The target is a DUF7344 domain-containing protein from Haloarculaceae.

Target sequence: MTISQTTTTNRDLGDAFDILGSYRRRLVLARASGADEAVPIGRLATELAAAEAEKPETAVTTSERDRNKIRLHHADIPALAAAGLVRYDPQRRLVSAGELPLEGEEWLEMPVVEALEAWNGR

Starting antibody Fv, with VH and VL each numbered sequentially: VH: QVQLLQGGAGLLKPSETLSLTCAVYGGSVSRYIWSWIRQPPGKGLEWIGEINIFGKAFYNPSLESRISISVDTSKNQVFLRVRFVTAADTAVYFCSGTDSSNEDPLGMQIWGQGTMVTVSS VL: DIVMTQSPLSLPVTPGEPASISCRSSQSLLGSNGKSRLVWYLQKPGQAPHLLIYLASNRFSGVPGRFSGSGSGTDFTLKISRVEVEDVGVYYCMQVGEYPATFGQGTKLEIK

Predicted structure:
């Protein structure tokens, strides 16, 4: 199987738009890029639940966290990993940053267009 | 061995703005959830609010309209502002940090030394 | 808001005696994972509080083994198996299960 320049370029732009258009996935990138160590999926799930509900982590229920853990494991993390943005250890349930053009809250503060441009320039 | 050093004004007049700082040493301000807690003289502890690792702040509803919590990553500092203070705001104010590495909330693990704030008449 | 109620509010002890402090929440703090979101702090005279117990029963790093936490749901207990002079201060329970976080009134442990 051969990966062409055109196919790779179109896939990268489409993947970046799909990923960077998702506030959830930008939260995962912000967290992973700001962390010194790999982040447990349950920790990410709590943080996502808190952010989506606009409430402190102390108000996140176990049910809300577990729902987000499922979404992360089956959808968000696979999409990010396929794009090379994170690495996932499914046995240990740990997520770490790949090579990222932004770090920390930069992922959350930029308009989607600027985030796409930063991704494009990588 | 993260350490917190608090600073800011200790004596205020009514209607002034209380501004407190919490300088973080031995770690990154971006790694922790930061909380502010206060304790009126001779009384118990009250949670004022927190700011998460994404920069979003949440406040005790009883104080919400007057409070802001922020982080300056370039200075590695956490801030508390309380507007329109009254004598009821007289308290020792603590900053504290929670390590964000666990699924469940573990409470506040790192504490500043406290700053006494007195609002005179 | 979840109301946290401690008893006793004052606890005079002789060094070497055991001590027991109760904390009750107005709602269950138990999650579906079987863990209760209850924390214990000690505030020694003139100091900031410091963490003793998290998730009702887990001793924080560096906390002496004479401290233990127990309970689940709404009823919690902090025990000191042998009180030492350095254990004096005010003990607070705190719930972290709902927004806003709330503290008990405190239990002042003192040497008689």
């Amino acid at each position: 199987m051969t990966i062409s320049q055109t196919t790779t370029t179109n896939r990268d732009l489409g993947d970046a738009f799909d990923i960077l258009g998702s506030y959830r996935r930008r939260l995962v990138l912000a967290r992973a890029s700001g962390a010194d160590e790999a982040v447990p999926i349950g920790r990410l799930a709590t943080e996502l639940a808190a952010a989506e509900a606009e409430k402190p982590e102390t108000a996140v229920t176990t049910s809300e966290r577990d729902r987000n853990k499922i979404r992360l494991h089956h959808a968000d993390i696979p999409a990010l990993a396929a794009a090379g943005l994170v690495r996932y250890d499914p046995q240990r349930r740990l997520v770490s940053a790949g090579e990222l053009p932004l770090e920390g809250e930069e992922w959350l503060e930029m308009p989607v267009v600027e985030a796409l441009e930063a991704w494009n320039g990588r | 061995q993260v350490q917190l050093l608090q600073g800011g004004a200790g004596l205020l007049k009514p209607s002034e703005t209380l501004s407190l700082t919490c300088a973080v040493y031995g770690g990154s301000v971006s790694r922790y959830i930061w909380s502010w807690i206060r304790q009126p003289p001779g009384k118990g502890l009250e949670w004022i609010g927190e700011i998460n690792i994404f920069g979003k702040a949440f406040y005790n509803p009883s104080l919400e309209s007057r409070i802001s919590i922020s982080v300056d990553t370039s200075k590695n500092q956490v801030f508390l502002r309380v507007r329109f203070v009254t004598a009821a705001d007289t308290a020792v104010y603590f900053c504290s940090g929670t390590d964000s590495s666990n699924e469940d909330p573990l409470g506040m693990q790192i504490w500043g030394q406290g700053t006494m704030v007195t609002v005179s008449s | 808001d979840i109301v946290m109620t401690q008893s006793p509010l004052s606890l005079p002890v002789t060094p070497g005696e055991p001590a027991s402090i109760s904390c009750r929440s107005s709602q269950s703090l138990l999650g579906s994972n079987g863990k209760s979101r209850l924390v214990w702090y000690l505030q020694k005279p003139g100091q900031a509080p410091h963490l003793l117990i998290y998730l009702a029963s887990n001793r924080f790093s560096g906390v002496p083994g004479r401290f233990s936490g127990s309970g689940s749901g709404t009823d919690f207990t902090l025990k000191i198996s042998r009180v030492e002079v350095e254990d004096v201060g005010v003990y607070y329970c705190m719930q972290v299960g709902e927004y806003p976080a709330t503290f008990g009134q405190g239990t002042k442990l003192e040497i008689k």

All structures and outcomes here are computed rather than measured, so real binding may differ.

The first candidate makes VH Ser100→Thr in CDR-H3. The serine has no contacts to describe, because the starting design cannot be reliably placed on the target. Versus the start, the mutant is predicted to bind far better. Thr100 lies against target Arg43 and hydrogen-bonds to target Arg31, with backbone bonds to both. Threonine keeps the hydroxyl and adds a methyl branch, which may steady the loop. This design becomes the template.

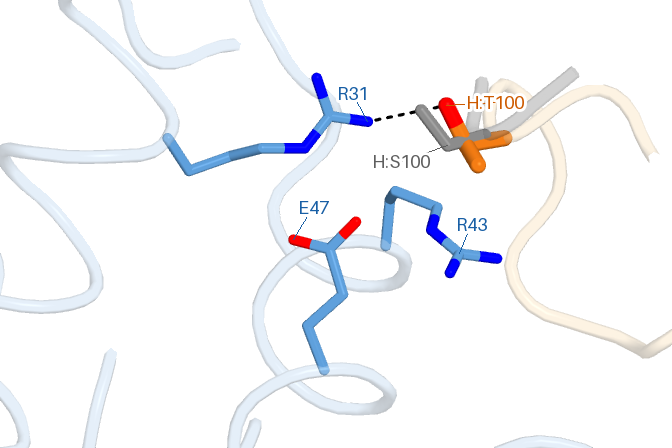
VH Ser100→Thr near target Arg31, Arg43 and Glu47, with the old side chain gray, the new one orange and the target blue. Only one of the repeated predictions is pictured each time, with dashes for its possible hydrogen bonds; only those that persist from model to model count as bonds in the text.

VH Asn102→Phe changes a CDR-H3 residue whose only contact is a backbone hydrogen bond to target Arg43. Following the mutation, predicted binding is essentially unaltered. Phenylalanine makes the same bond and adds nothing, suggesting that the side chain matters little. The template stays.

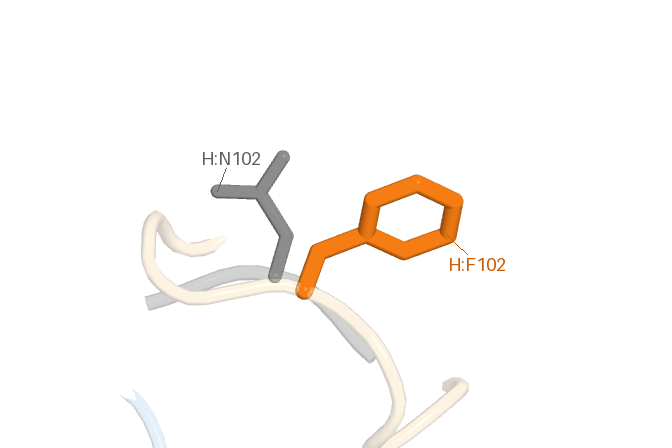
VH Asn102→Phe, with no target residue near enough to draw.

Next comes VH Arg31→Gly + Phe54→Tyr + Phe58→Tyr. Arg31, in CDR-H1, forms a salt bridge with target Asp36 and touches Gly34 and Ala35. In CDR-H2, Phe54 nestles among target Leu27, Ala30, Arg31, Glu47 and Leu108, while Phe58 covers the target's Glu54–Lys55–Pro56 loop. Per the model, the combination probably impairs recognition, and it is dropped. Gly31 has no lasting contact, Tyr54 loses target Ala30 but hydrogen-bonds to Glu47, and Tyr58 keeps its neighbors. The lost salt bridge is a plausible cause, though the mutations cannot be separated.

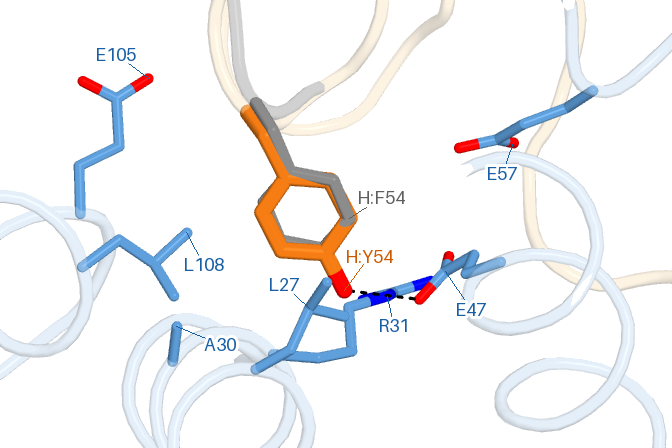
VH Phe54→Tyr among target Leu27, Ala30, Arg31, Glu47 and Leu108.

VL Gly31→Glu adds a side chain where CDR-L1 only grazes target Thr62. Once it is made, the binder is expected to grip about as tightly as the template does. Glu31 hydrogen-bonds to both the side chain and backbone of target Thr62, and VH Glu50 gains a bond to the backbone of target Glu57. However, VH Arg31 loses target Gly34 and Ala35, and VL Val96 loses target Thr58. Gains and losses may cancel, and the template is kept.

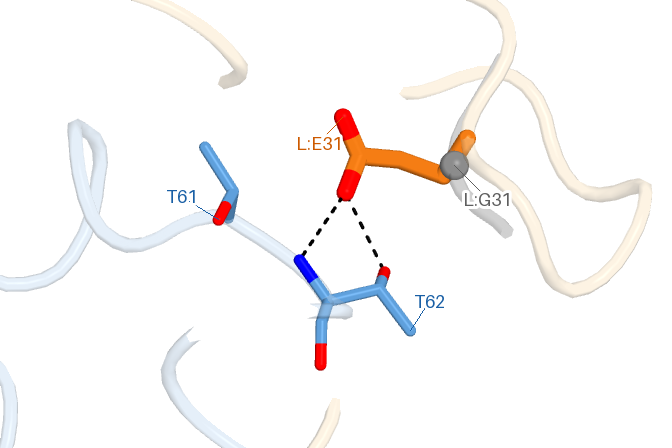
VL Gly31→Glu beside target Thr61 and Thr62.

VH Phe54→Gln + VH Glu103→Gln + VL Arg37→Leu alters three sites. Phe54 occupies the patch around target Leu27. Glu103 forms salt bridges with target Arg65 and Lys69, touches Gly42 and bonds through backbone to Thr46. VL Arg37 hydrogen-bonds to the backbone of target Val60 but sits near the like-charged Arg65. Per the model, binding moves sharply downward, and no dependable pose remains. Removing an aromatic ring, a paired charge and a hydrogen bond together probably outweighs any relief from repulsion, although none can be blamed individually.

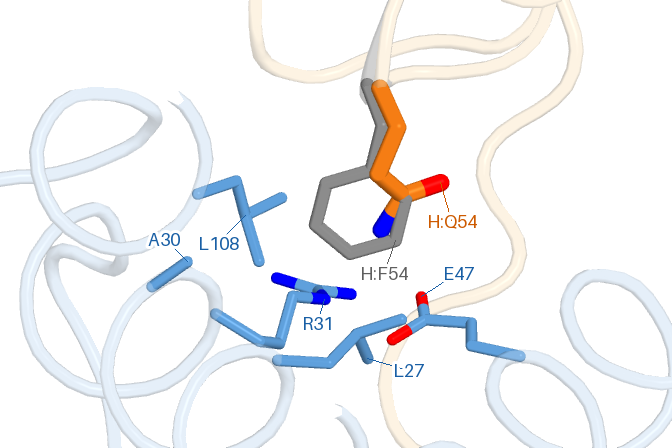
VH Phe54→Gln, overlaid on the template's pose near target Leu27, Ala30, Arg31, Glu47 and Leu108.

In VH Ile33→Tyr + VH Thr100→Pro + VL Glu98→Leu, the original Ile33 rests on target Glu57, Thr100 bonds to target Arg31 and Arg43, and Glu98 brushes target Thr58 and Ala59. Versus the template, this candidate is predicted to bind worse. Tyr33 still meets target Glu57 and Leu98 skims Ala59, while Pro100 keeps Arg43 but loses Arg31. VH Arg31 and VL Val96 also shed contacts. Proline lacks both a hydroxyl and a backbone NH, which could explain its lost bonds, but any of the mutations may contribute to the decline.

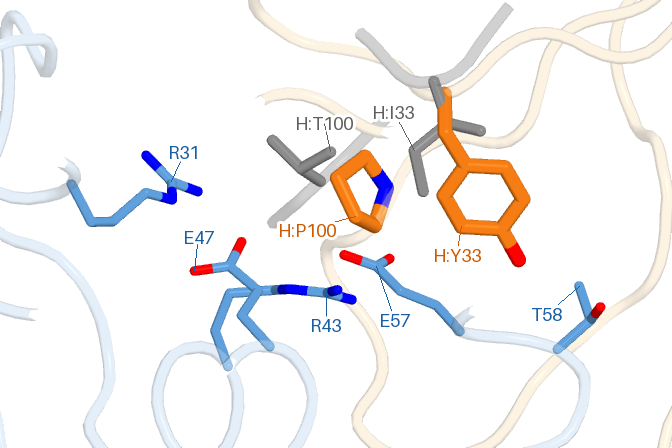
VH Thr100→Pro + Ile33→Tyr near target Arg31, Arg43, Glu47, Glu57 and Thr58.

VH Glu103→Asp shortens the acid that pairs with target Arg65 and Lys69. Following this change, predicted binding is reduced. Asp103 touches target Gly42 and bonds to the backbone of Arg43, but both salt bridges disappear. The charge is the same, so the likely problem is reach.

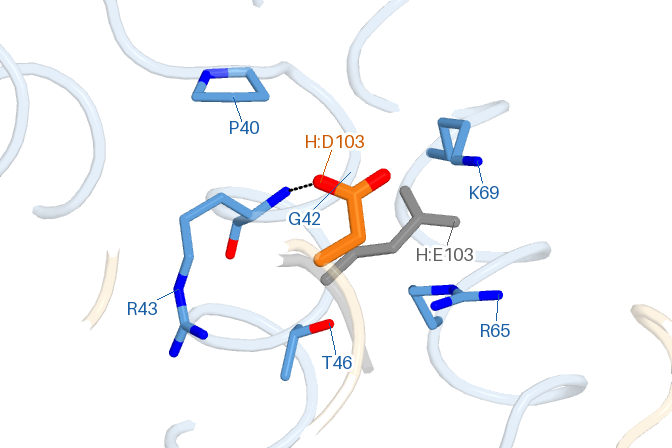
VH Glu103→Asp near target Gly42, Arg43, Thr46, Arg65 and Lys69.

VH Phe58→Glu replaces the ring lying over target Glu54, Lys55 and Pro56. Per the model, it probably impairs recognition severely, leaving no reliable placement. An acid might seem a good partner for target Lys55, but it would also approach Glu54 and offer Pro56 no flat nonpolar face.

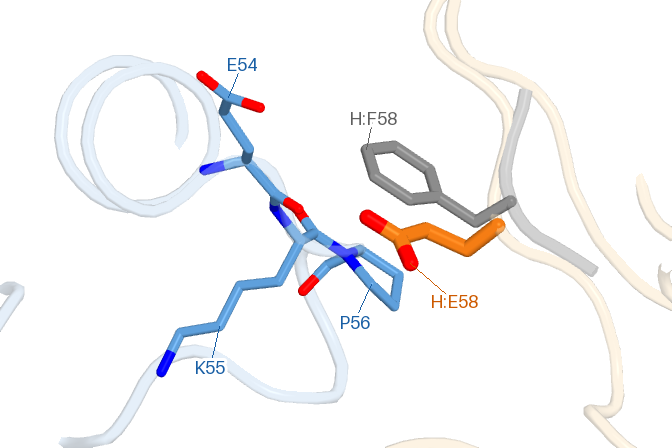
VH Phe58→Glu, overlaid on the template's pose at target Glu54, Lys55 and Pro56.

VH Ile33→Lys changes the CDR-H1 residue resting on target Glu57. Once it is made, the binder is expected to grip far more loosely than the template does. The model finds no convincing pose, despite the apparent chance of a salt bridge. The site may need compact nonpolar packing more than an opposite charge.

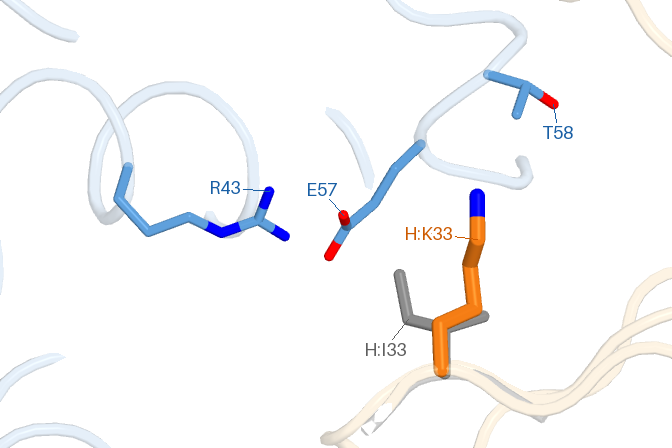
VH Ile33→Lys, overlaid on the template's pose near target Arg43, Glu57 and Thr58.

VH Glu50→Thr alters a CDR-H2 residue that leans on target Pro56. Per the model, binding moves downward. Thr50 makes no persistent contact, probably because it is too short. Even a charged residue can supply useful packing through its carbon chain.

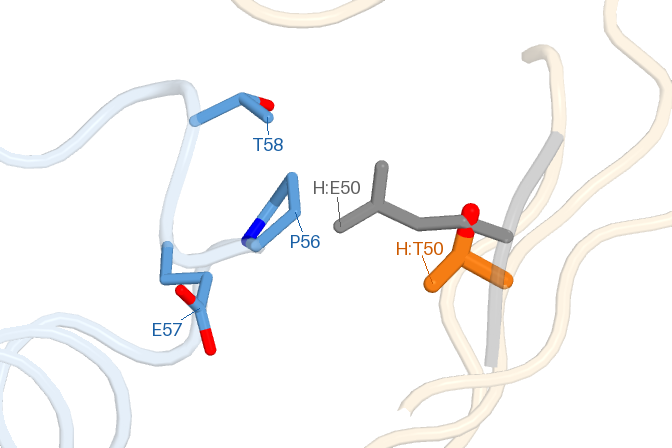
VH Glu50→Thr near target Pro56, Glu57 and Thr58.

VH Glu103→Tyr puts a ring in place of the acid bridging target Arg65 and Lys69. Versus the template, it is predicted to bind far worse, with no trustworthy pose. Tyrosine has length but is bulky and uncharged. Taken with the aspartate result, this suggests that the site needs both charge and reach.

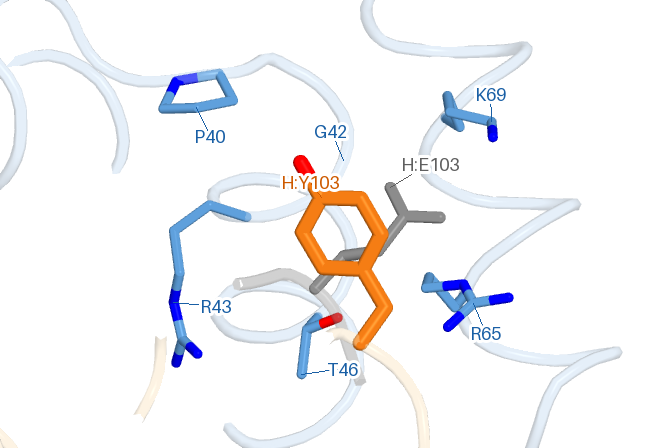
VH Glu103→Tyr near target Gly42, Arg43, Thr46, Arg65 and Lys69.

VH Phe58→Asp revisits the contact with the target's Glu54–Pro56 loop. Following the mutation, predicted binding is reduced. Asp58 holds nothing steadily and the pose shifts: VH Asn52 picks up target Glu57 and VH Phe54 picks up target Val39, while VH Arg31 loses its salt bridge and neighboring contacts. As with glutamate, losing the ring's packing is the likely cost.

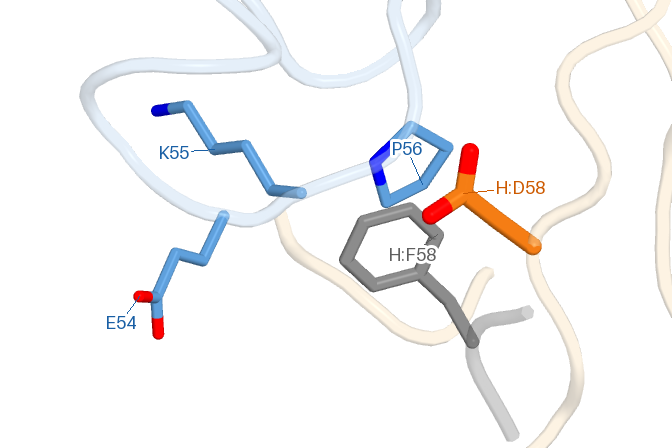
VH Phe58→Asp beside target Glu54, Lys55 and Pro56.

The next candidate is VH Phe58→Tyr + VL Gly31→Glu + VL Tyr99→Ser. Phe58 covers the target's Glu54–Pro56 loop, Gly31 grazes target Thr62, and Tyr99, in CDR-L3, presses on target Pro56. Per the model, the combination probably enhances recognition. Tyr58 preserves the ring's contacts, Glu31 again hydrogen-bonds to target Thr62, and the smaller Ser99 still reaches target Pro56. Those hydrogen bonds may help, but Glu31 alone was neutral, so no single mutation earns the credit. All three enter the template.

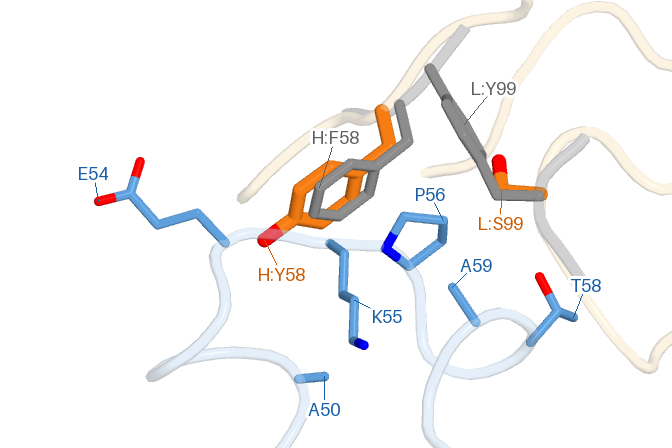
VH Phe58→Tyr + VL Tyr99→Ser near target Glu54, Lys55, Pro56, Thr58 and Ala59.

VH Glu103→Asp is now tried on this template, where the glutamate still pairs with target Arg65 and Lys69. Once it is made, the binder is expected to grip more loosely. Asp103 retains only the bridge to target Lys69, while VH Asn102 loses its bond to target Arg43 and VL Val96 leaves target Thr58. Again the shorter acid seems unable to serve both positive charges.

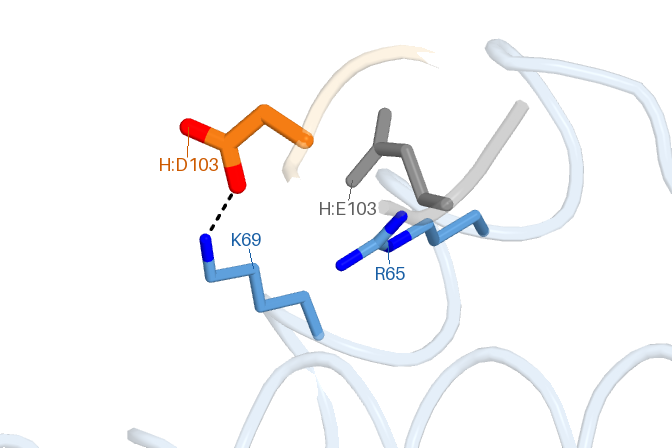
VH Glu103→Asp near target Arg65 and Lys69, with the template overlaid on the new pose.

VH Ile33→His exchanges the aliphatic contact with target Glu57 for a polar ring. Per the model, binding moves downward. His33 hydrogen-bonds to target Glu57 and also touches Thr58, but VH Thr100 loses its backbone bond to target Arg31. Extra local contacts need not help. As lysine also suggested, isoleucine's shape and nonpolar character may simply fit better.

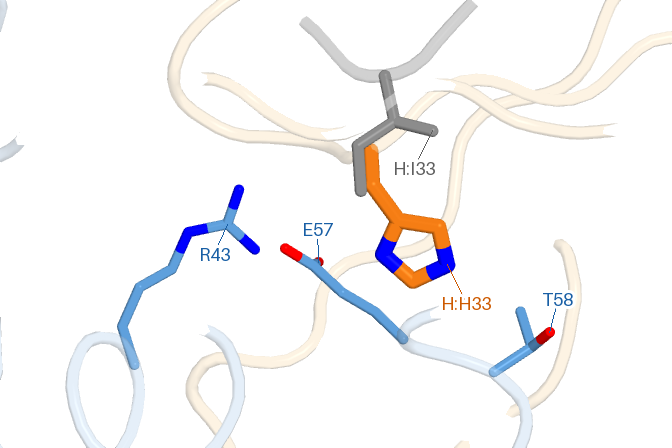
VH Ile33→His near target Arg43, Glu57 and Thr58.

VH Asn102→Leu returns to the residue that bonds through its backbone to target Arg43. Versus the template, it is predicted to bind about equally well. The bond survives, although VL Glu31 no longer lies snugly against target Thr62. Like phenylalanine, leucine points to a tolerant position, and the template keeps asparagine.

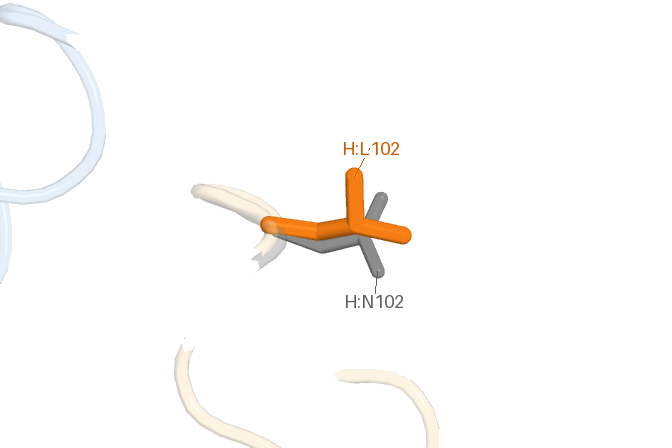
VH Asn102→Leu, with no target residue close enough to show.

VL Val96→Leu enlarges a CDR-L3 side chain that sits against target Thr58. Following the mutation, predicted binding is enhanced, and it joins the template. Leu96 itself only brushes target Thr58 and Ala59, so its own contacts do not explain the gain. Elsewhere, VH Glu50 meets target Thr58, VH Asn52 meets target Glu57, and VH Glu103 adds a backbone bond to target Arg65, while VH Thr100 loses its hydrogen bonds. Leucine may act indirectly by reseating the neighboring loops.

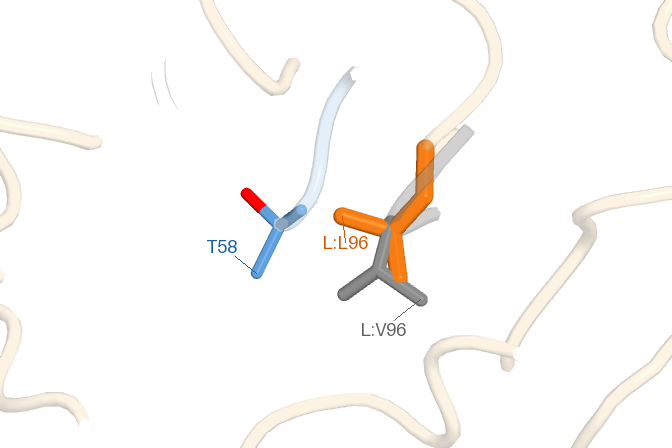
VL Val96→Leu beside target Thr58.

That candidate is the best overall, carrying VH Phe58→Tyr + Ser100→Thr and VL Gly31→Glu + Val96→Leu + Tyr99→Ser. It is predicted to bind far better than the start, though its modelled interface is only moderately certain.

Final sequence: VH: QVQLLQGGAGLLKPSETLSLTCAVYGGSVSRYIWSWIRQPPGKGLEWIGEINIFGKAYYNPSLESRISISVDTSKNQVFLRVRFVTAADTAVYFCSGTDTSNEDPLGMQIWGQGTMVTVSS VL: DIVMTQSPLSLPVTPGEPASISCRSSQSLLESNGKSRLVWYLQKPGQAPHLLIYLASNRFSGVPGRFSGSGSGTDFTLKISRVEVEDVGVYYCMQLGESPATFGQGTKLEIK

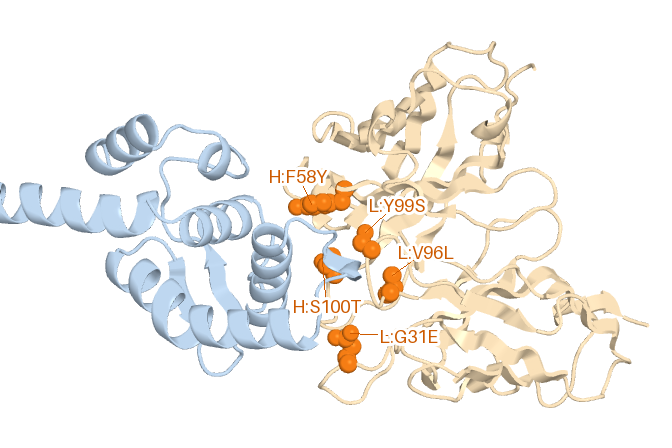
The final complex, with the target pale blue, the binder pale orange and the mutated side chains as orange spheres.

The predictions favor a binder that wraps the target's Glu54–Thr58 stretch. That means an aromatic ring at VH 58, compact isoleucine at VH 33 against target Glu57, and long glutamate at VH 50 reaching target Pro56 and Thr58. Leucine is preferred to valine at nearby VL 96, and serine suffices at VL 99. The target's Arg65 and Lys69 call for a full-length glutamate at VH 103, with VH Asp104 also pairing with Arg65. Threonine is favored at VH 100 beside target Arg43, although its hydrogen bonds appear dispensable.

Less firmly, since they were changed only in combinations, the predictions support keeping VH Phe54 on the patch around target Leu27 and VH Arg31 near the target's acidic loop, where it finally pairs with Glu37. VL Glu31 can hydrogen-bond to target Thr62, and VH 102 tolerates varied side chains. The changes to avoid are acids at VH 58, lysine or histidine at VH 33, threonine at VH 50, and a shorter or uncharged residue at VH 103.